User: The target is an anti-sigma factor antagonist from an Acidobacteriota bacterium, or possibly one domain of it: MLEIKKEQVEPDIVVLHLSGRIGMGRTAEDLESAIQDLIQQNVSKVIVDLADVQRVDSTGFGTLVTSSQKLKRLSGEMRVVGAHGVVEEIAHSSQIPRIVPFHATLADAVAAFHSA

The starting binder is a nanobody: EVQLVESGGGLVQPGGSLRLSCTASGMISNILFMGWYRQAPGNQRELAATIFIGDVTLYADSVKGRFTISRDKNTVYLQMNSLKPEDTAVYYCHLFQLPSSDGTVEYWGQGTQVTVSS

Here is the predicted structure of the unmutated complex.
Amino acid sequence: MLEIKKEQVEPDIVVLHLSGRIGMGRTAEDLESAIQDLIQQNVSKVIVDLADVQRVDSTGFGTLVTSSQKLKRLSGEMRVVGAHGVVEEIAHSSQIPRIVPFHATLADAVAAFHSA
Amino acid sequence: EVQLVESGGGLVQPGGSLRLSCTASGMISNILFMGWYRQAPGNQRELAATIFIGDVTLYADSVKGRFTISRDKNTVYLQMNSLKPEDTAVYYCHLFQLPSSDGTVEYWGQGTQVTVSS
Repeated sequence: MLEIKKEQVEPDIVVLHLSGRIGMGRTAEDLESAIQDLIQQNVSKVIVDLADVQRVDSTGFGTLVTSSQKLKRLSGEMRVVGAHGVVEEIAHSSQIPRIVPFHATLADAVAAFHSA
Repeated sequence: EVQLVESGGGLVQPGGSLRLSCTASGMISNILFMGWYRQAPGNQRELAATIFIGDVTLYADSVKGRFTISRDKNTVYLQMNSLKPEDTAVYYCHLFQLPSSDGTVEYWGQGTQVTVSS
């Protein structure tokens, strides 16, 4: 089960606050749809906040990776914040951060968009 | 618990081609990515190519444009074209998966030798 709350933090930067789990079926579809809706609204700087996310399976990581590439093709970027527990361990031990930048805090991710 | 079986290595002349394959068997769960690392004599193991779920690929700069990674279910392929003597190495299949117990698990193959020499 996944809950998604949208927050605009700057005119061109939107945060998706996720709660629960990201995986197969409807949860990954819900995340993908939320990102597609932002793209249709001409928002291409997206922060995905995982602070309340306990689990991401391989389908969930796949959605993050493919959505990041979609945003990059539109001259945007996805950044991830708040990863913890096993999700953070996967980020540190894998190649995923080379595709989707991870930051410790929302403020760090916003600052990264400003220095780009 | 997961076994990776590589094949396709061998001796080839500069400019030649080889196709590596690696099949994962055993207790396969949620594969996040598969790929190939290589290690030349006297060097550390380095990334050659990785393919993620969703078919997003990552290549080392030294092989970009010459190597192509692809995946079909639990098998990953590395098409190696325009091979150079510098590509001589043992190539290791790599698998990263998310087991049901919330741990991360990675596996390595035994390695297959690729030798590019005239």

Where do they meet?

Reply: Mostly on the target's helices, which present hydrophobic Phe61, Val65, Ile90, Ile96 and Ile99 among polar residues such as Ser58, Ser93 and Ser94. The target's loops add Arg55, Asp57 and Gln95. The nanobody, numbered sequentially along its chain, uses Leu32 and Phe33 in CDR1; Phe52, Ile53, Val56 and Leu58 in CDR2; Phe96 and Leu98 in CDR3; and Tyr37 in the framework. However believable they look, these structures and binding effects are all computed, not measured.

Each trial changes the nanobody and is compared with the parent, the best design up to that point.

User: What does L32I do in the first trial?

Reply: It comes out behind in the prediction. The binder's Leu32 rests against the target's Ser58, Phe61 and Ile96, whereas the Ile32 variant has no reliable pose. Isoleucine branches closer to the backbone and may fit poorly here, though there are no new contacts to confirm that. Leu32 stays.

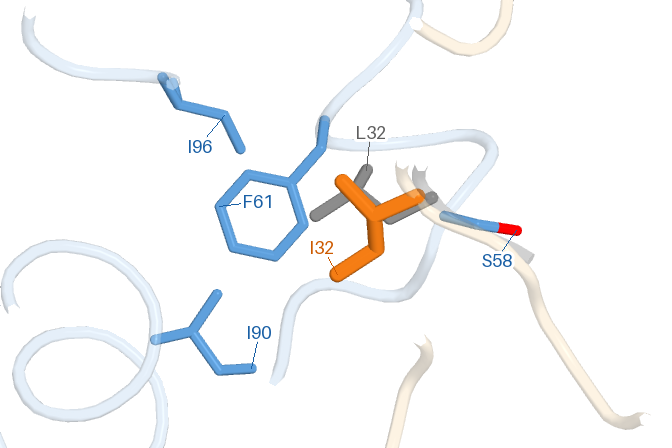
L32I near the target's Ser58, Phe61 and Ile96, with the old side chain gray, the new one orange and target residues blue. Here and below, any dashes link polar atoms that lie close in one sampled model; a bond that most other predictions lack is treated as absent in the text.

User: What about F52Y with D102G?

Reply: The modelled interface improves, and this becomes the parent. Phe52 in CDR2 lies against the target's Gln95, Ile96 and Ile99. Tyr52 keeps Ile99, and its hydroxyl allows a hydrogen bond to the target's Ser94 backbone. In CDR3, Asp102 has no lasting contact, while Gly102 grazes the target's Arg55.

The backbones of the binder's Asn30 and Leu32 also gain hydrogen bonds to the target's Ser58, although Leu32 leaves Ile96 and the binder's Ile53 leaves Ser58. This trial cannot divide the credit between the replacements.

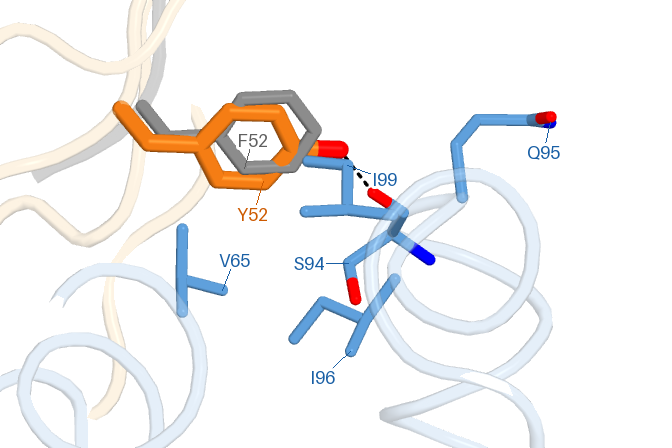
F52Y beside the target's Ser94, Gln95, Ile96 and Ile99.

User: And L98I, in CDR3?

Reply: The predicted effect is positive, so Ile98 is carried forward. Both side chains sit against the target's Asp57, Ser58, Phe61 and Ile90, with the same backbone hydrogen bonds to Ser58. The differences lie elsewhere: the binder's Ser100 bonds to Asp57, Tyr52 reaches Ile96 and Ile53 regains Ser58, while Phe96 loses Ile90. Branching near the backbone may steady the loop and help its neighbours settle.

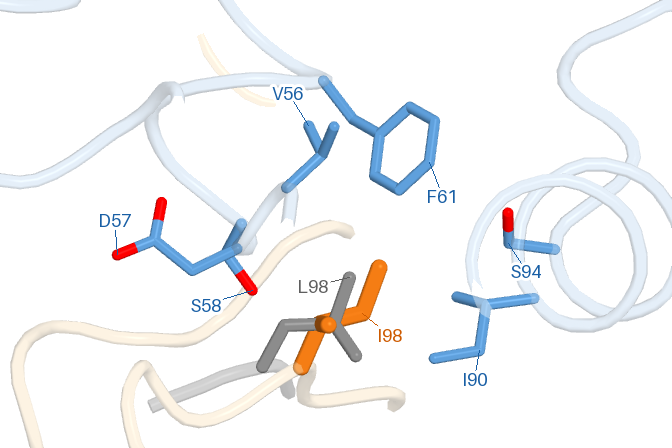
L98I among the target's Asp57, Ser58, Phe61 and Ile90.

User: How does F96H fare?

Reply: It is inferior by the score and is dropped. The binder's Phe96 covers the target's Ser93 and Ser94, but histidine holds only Ser94. The smaller, more polar ring gains no hydrogen bond from either serine, which suggests that nonpolar cover suits this spot better.

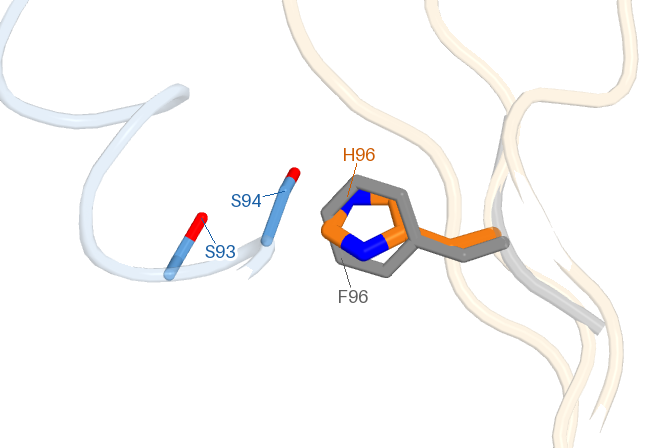
F96H next to the target's Ser93 and Ser94.

User: Suppose CDR1 takes both N30R and L32R.

Reply: The prediction is about level, and the parent stands. Neither arginine keeps a lasting contact, so the backbone bonds from Asn30 and Leu32 to the target's Ser58 go, along with Leu32's packing on Ser58 and Phe61. The binder's Tyr37 also loses Gln95, and Ile53 loses Ser58.

However, the binder's Ile31 and Phe33 move onto Ser58, and its Leu58 reaches the target's Ile99. That rearrangement may offset the losses.

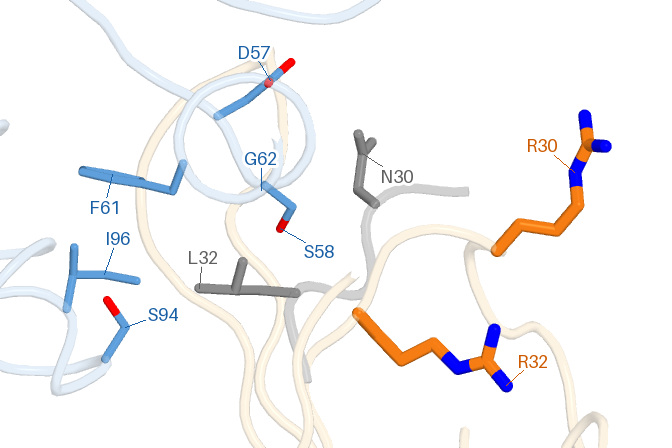
L32R and N30R near the target's Ser58, Phe61 and Ile96.

User: What happens with V56I and I98L?

Reply: The modelled interface deteriorates sharply, and neither is kept. In CDR2, Ile56 retains valine's contacts with the target's Val65, Gln69 and Ile99 but loses Thr66. Leu98 packs as Ile98 does, yet lacks the backbone-to-backbone hydrogen bond with the target's Ser58. The binder's Tyr52 and Thr104 also slip off Ile96 and Ile90, respectively. The result agrees with the earlier preference for Ile98, though V56I may share the blame.

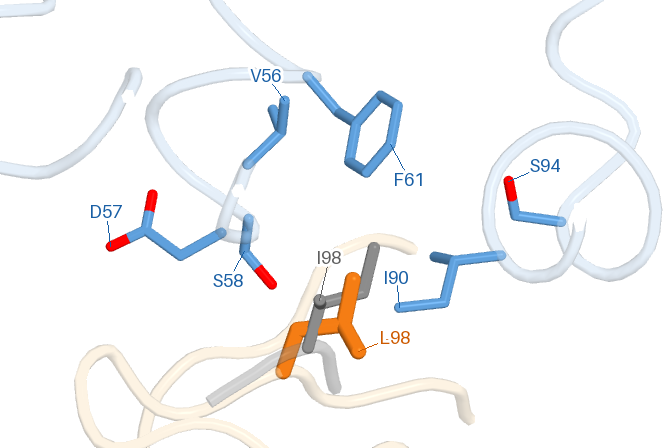
I98L beside the target's Asp57, Ser58, Phe61 and Ile90.

User: What does the S101D trial show?

Reply: The predicted effect is neutral, so Ser101 remains. Serine and aspartate alike only brush the target's Arg55 from CDR3. Opposite charges could attract, but no salt bridge appears.

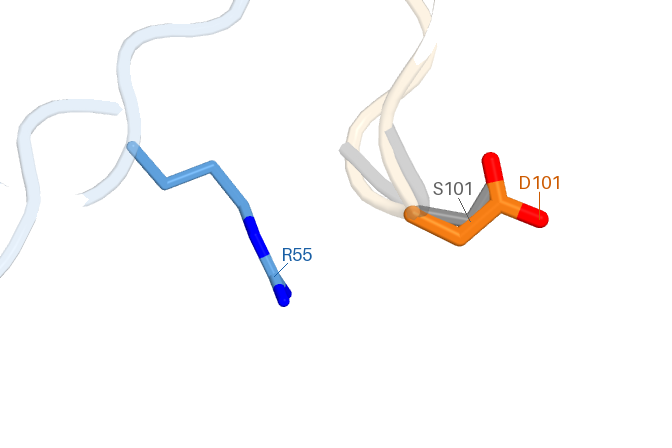
S101D near the target's Arg55.

User: How about F96T together with G102W?

Reply: This pair comes out far behind in the prediction and is discarded. Thr96 only skims the target's Ser94, where phenylalanine covers both Ser93 and Ser94. Trp102, for all its bulk, makes just glancing contact with the target's Arg55 and Val86. The binder also loses Ile98's backbone-to-backbone bond with Ser58 and Ser100's bond with Asp57. Reduced cover and a distorted CDR3 could both contribute.

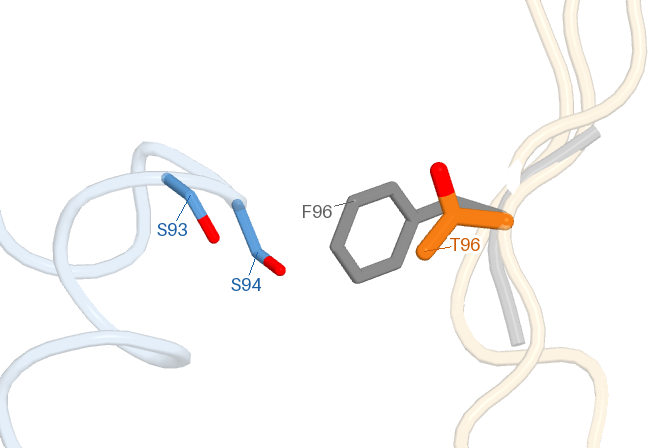
F96T by the target's Ser93 and Ser94.

User: And I31V with G103R?

Reply: By the score the two designs are about equal, and the parent is retained. In CDR1, Val31 grazes the target's Ser58 just as isoleucine does. In CDR3, Arg103 gives up glycine's faint touch on the target's Ile90, and the binder's Ser100 loses its bond to Asp57. Both replaced positions seem peripheral, and that bond appears dispensable.

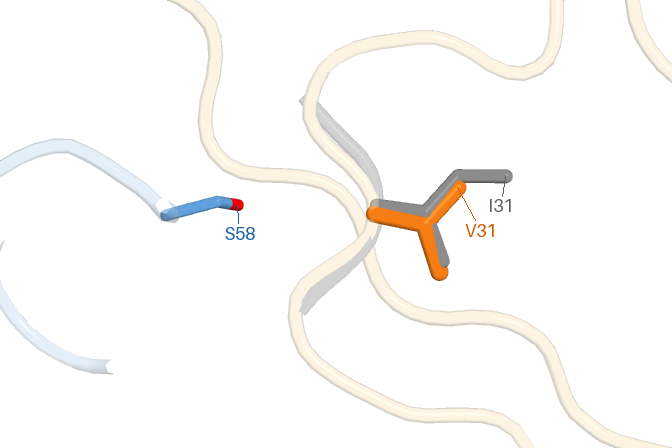
I31V beside the target's Ser58.

User: What comes of I53V plus F96L?

Reply: The prediction hardly moves, so neither is adopted. The shorter Val53 keeps the target's Gly62 but loses Ser58. Leu96 makes only light contact with the target's Ser94, in place of phenylalanine's packing on Ser93 and Ser94. The contacts don't explain why this is tolerated when histidine is not, though leucine's nonpolar character may matter.

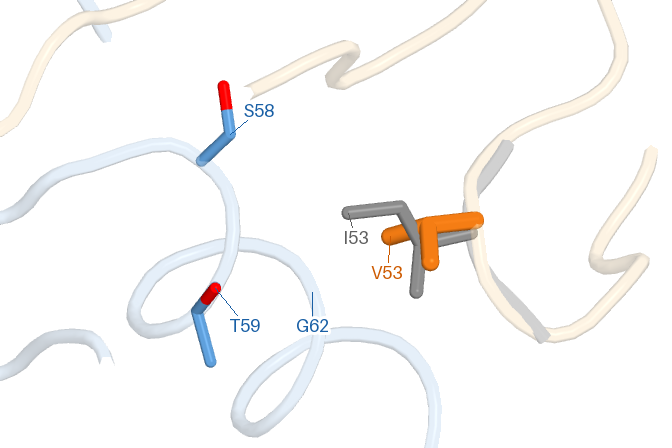
I53V near the target's Ser58, Thr59 and Gly62.

User: What if Y52R and L58W go in together?

Reply: The predicted effect is strongly negative, and the parent stays. Its Tyr52 bonds to the target's Ser94 backbone and lies on Ile96 and Ile99, while its Leu58 leans on the target's Arg98. The variant cannot be placed with confidence. Arginine would bring charge to a hydrophobic patch near Arg98, and tryptophan may crowd the edge, but either explanation is an inference.

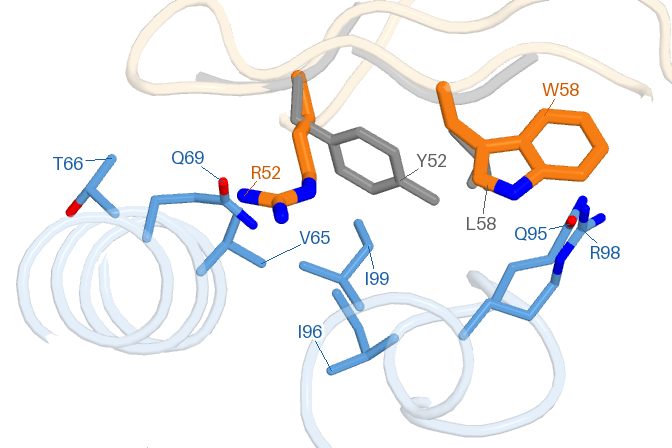
Y52R and L58W laid onto the parent's pose, near the target's Ile96, Arg98 and Ile99.

User: What does G102D do by itself?

Reply: It is far inferior by the score, so Gly102 stays. Either residue merely brushes the target's Arg55, but with aspartate the binder loses Ile98's backbone-to-backbone bond to Ser58 and Ser100's bond to Asp57. The same bonds vanish in the Trp102 variant. Glycine probably permits a loop shape that larger residues resist, which suggests that D102G contributes to the earlier gain alongside F52Y.

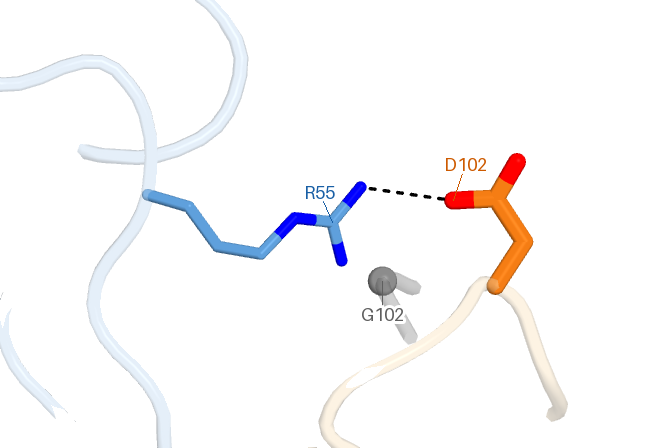
G102D near the target's Arg55.

User: How do F33A and T104W turn out?

Reply: They come out ahead in the prediction and form the new parent. Ala33 gives up phenylalanine's contact with the target's Ser94. In CDR3, Thr104 packs only on the target's Ile90, whereas Trp104 spreads over Glu89, Ile90 and Ser93. The binder's Phe96 regains Ile90 and its Leu58 reaches Ile99, while the hydrogen bonds from Tyr37 to Gln95 and Ser100 to Asp57 disappear.

A broad ring covering the target's helix is a plausible cause, but removing the bulk of Phe33 may help too.

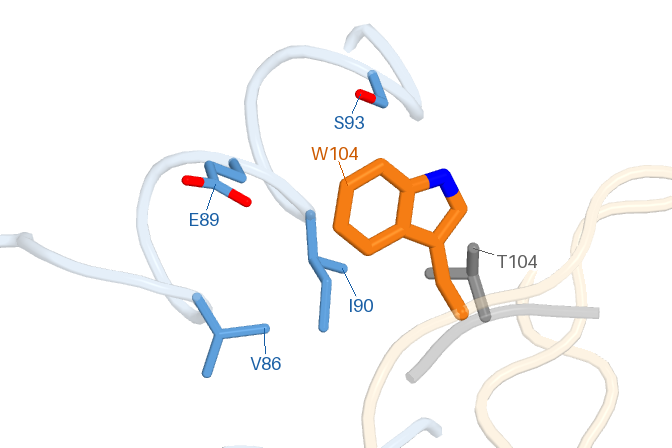
T104W against the target's Glu89, Ile90 and Ser93.

User: What about S29F with S101D?

Reply: The modelled interface is neither better nor worse overall, and the parent holds. Position 29 in CDR1 has no stable contact as serine or phenylalanine. Asp101 loses serine's slight touch on the target's Arg55, and the binder's Ile98 stops packing on Ser58. The added ring apparently has nothing to cover.

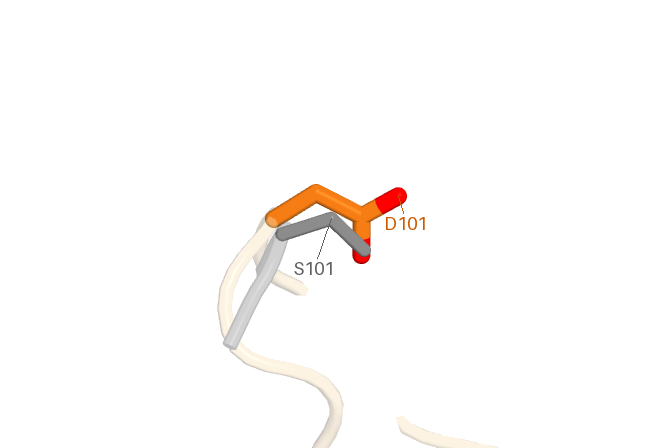
S101D, with no target residue close enough to be drawn.

User: And S101D paired with E106Q?

Reply: This ties with the parent in the prediction and is not carried forward. Asp101 grazes the target's Arg55 as serine does, while Gln106 loses glutamate's marginal contact with the target's Ser93. Charge at these CDR3 positions seems to matter little.

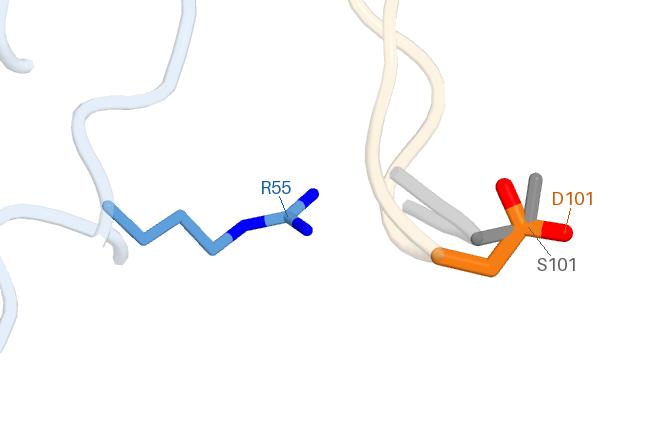
S101D beside the target's Arg55.

User: What is the effect of L32Q and P99E?

Reply: The modelled interface deteriorates badly, so both are dropped. Gln32 keeps leucine's packing on the target's Ser58 and Phe61, but Glu99 loses the backbone hydrogen bond that Pro99 makes to the target's Arg55. The binder's Val56 leaves Ile99, although Tyr52 gains Phe61 and Ser94.

Since arginine at position 32 is tolerated in another pairing, polarity there is not a sufficient explanation. Losing proline's rigidity in CDR3 may matter, but it is not tested alone.

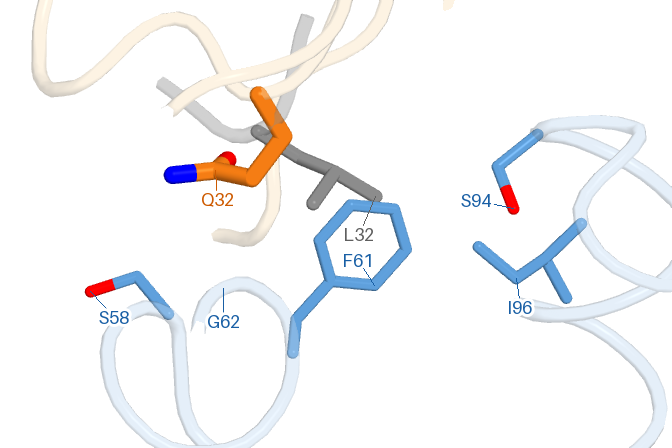
L32Q near the target's Ser58, Phe61 and Ile96.

User: How does L58G with W104M compare?

Reply: The predicted effect is negative, and the parent is kept. The binder's Leu58 packs on the target's Arg98 and Ile99, while glycine only skims Ile99. Met104 reaches the same target residues as tryptophan: Glu89, Ile90 and Ser93. New contacts from the binder's Leu47 to Gln95 and Arg98, and from Tyr52 to Val65, evidently do not compensate. The missing leucine side chain, methionine's narrower surface, or both could be responsible.

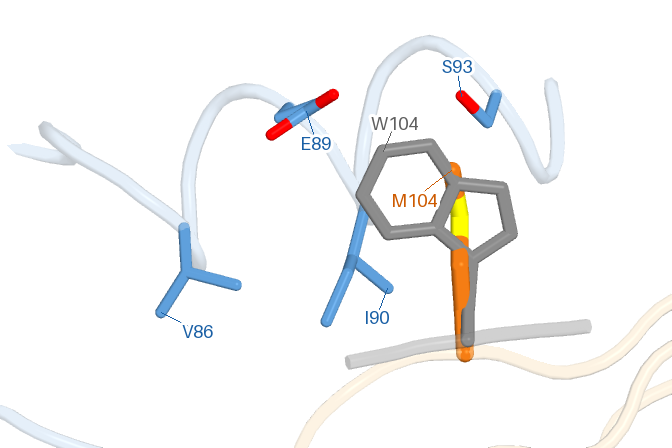
W104M by the target's Glu89, Ile90 and Ser93.

User: Which design is best overall?

Reply: The one carrying F33A, F52Y, L98I, D102G and T104W. It comes out far ahead of the start in the prediction, with a confidently modelled interface.

Its sequence is: EVQLVESGGGLVQPGGSLRLSCTASGMISNILAMGWYRQAPGNQRELAATIYIGDVTLYADSVKGRFTISRDKNTVYLQMNSLKPEDTAVYYCHLFQIPSSGGWVEYWGQGTQVTVSS

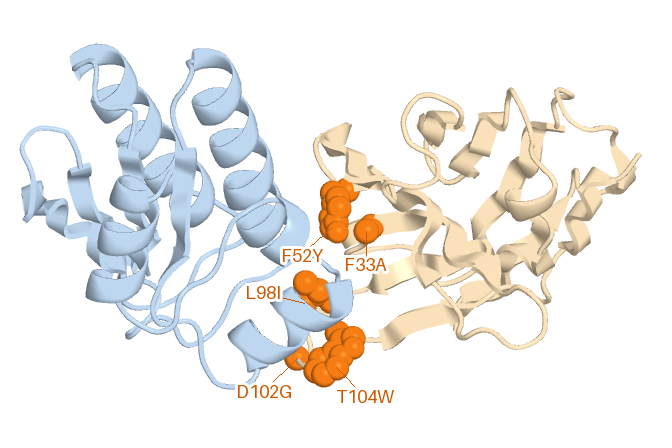
The whole final complex, with the target pale blue, the binder pale orange and side chains that differ from the start as orange spheres.

User: What does this target want from a binder?

Reply: The predictions favor nonpolar cover of its helices, supported by backbone hydrogen bonds. In CDR3, that means Ile98 against the target's Phe61 and Ile90, Phe96 over Ser93 and Ser94, and Trp104 across Glu89, Ile90 and Ser93. Pro99 bonds to the target's Arg55, and Gly102 seems to let the loop take a suitable shape.

In CDR2, they favor Tyr52, with a ring for the target's Ile96 and Ile99 and a hydroxyl for the Ser94 backbone. Aliphatic Ile53, Val56 and Leu58 extend the cover from the target's Ser58 across Val65 to Arg98. In CDR1, Leu32 rests on Ser58 and Phe61, and a small Ala33 suffices. Support for Ala33, Tyr52, Val56, Leu58, Pro99 and Trp104 comes only from paired replacements.

The clearest things to avoid in the binder are isoleucine at 32, histidine at 96 and aspartate at 102. Threonine at 96, tryptophan at 102 and arginine at 52 are suspect from unfavorable pairs. Adding charge or bulk at the fringe, at positions 29, 101 and 103, brings no predicted benefit.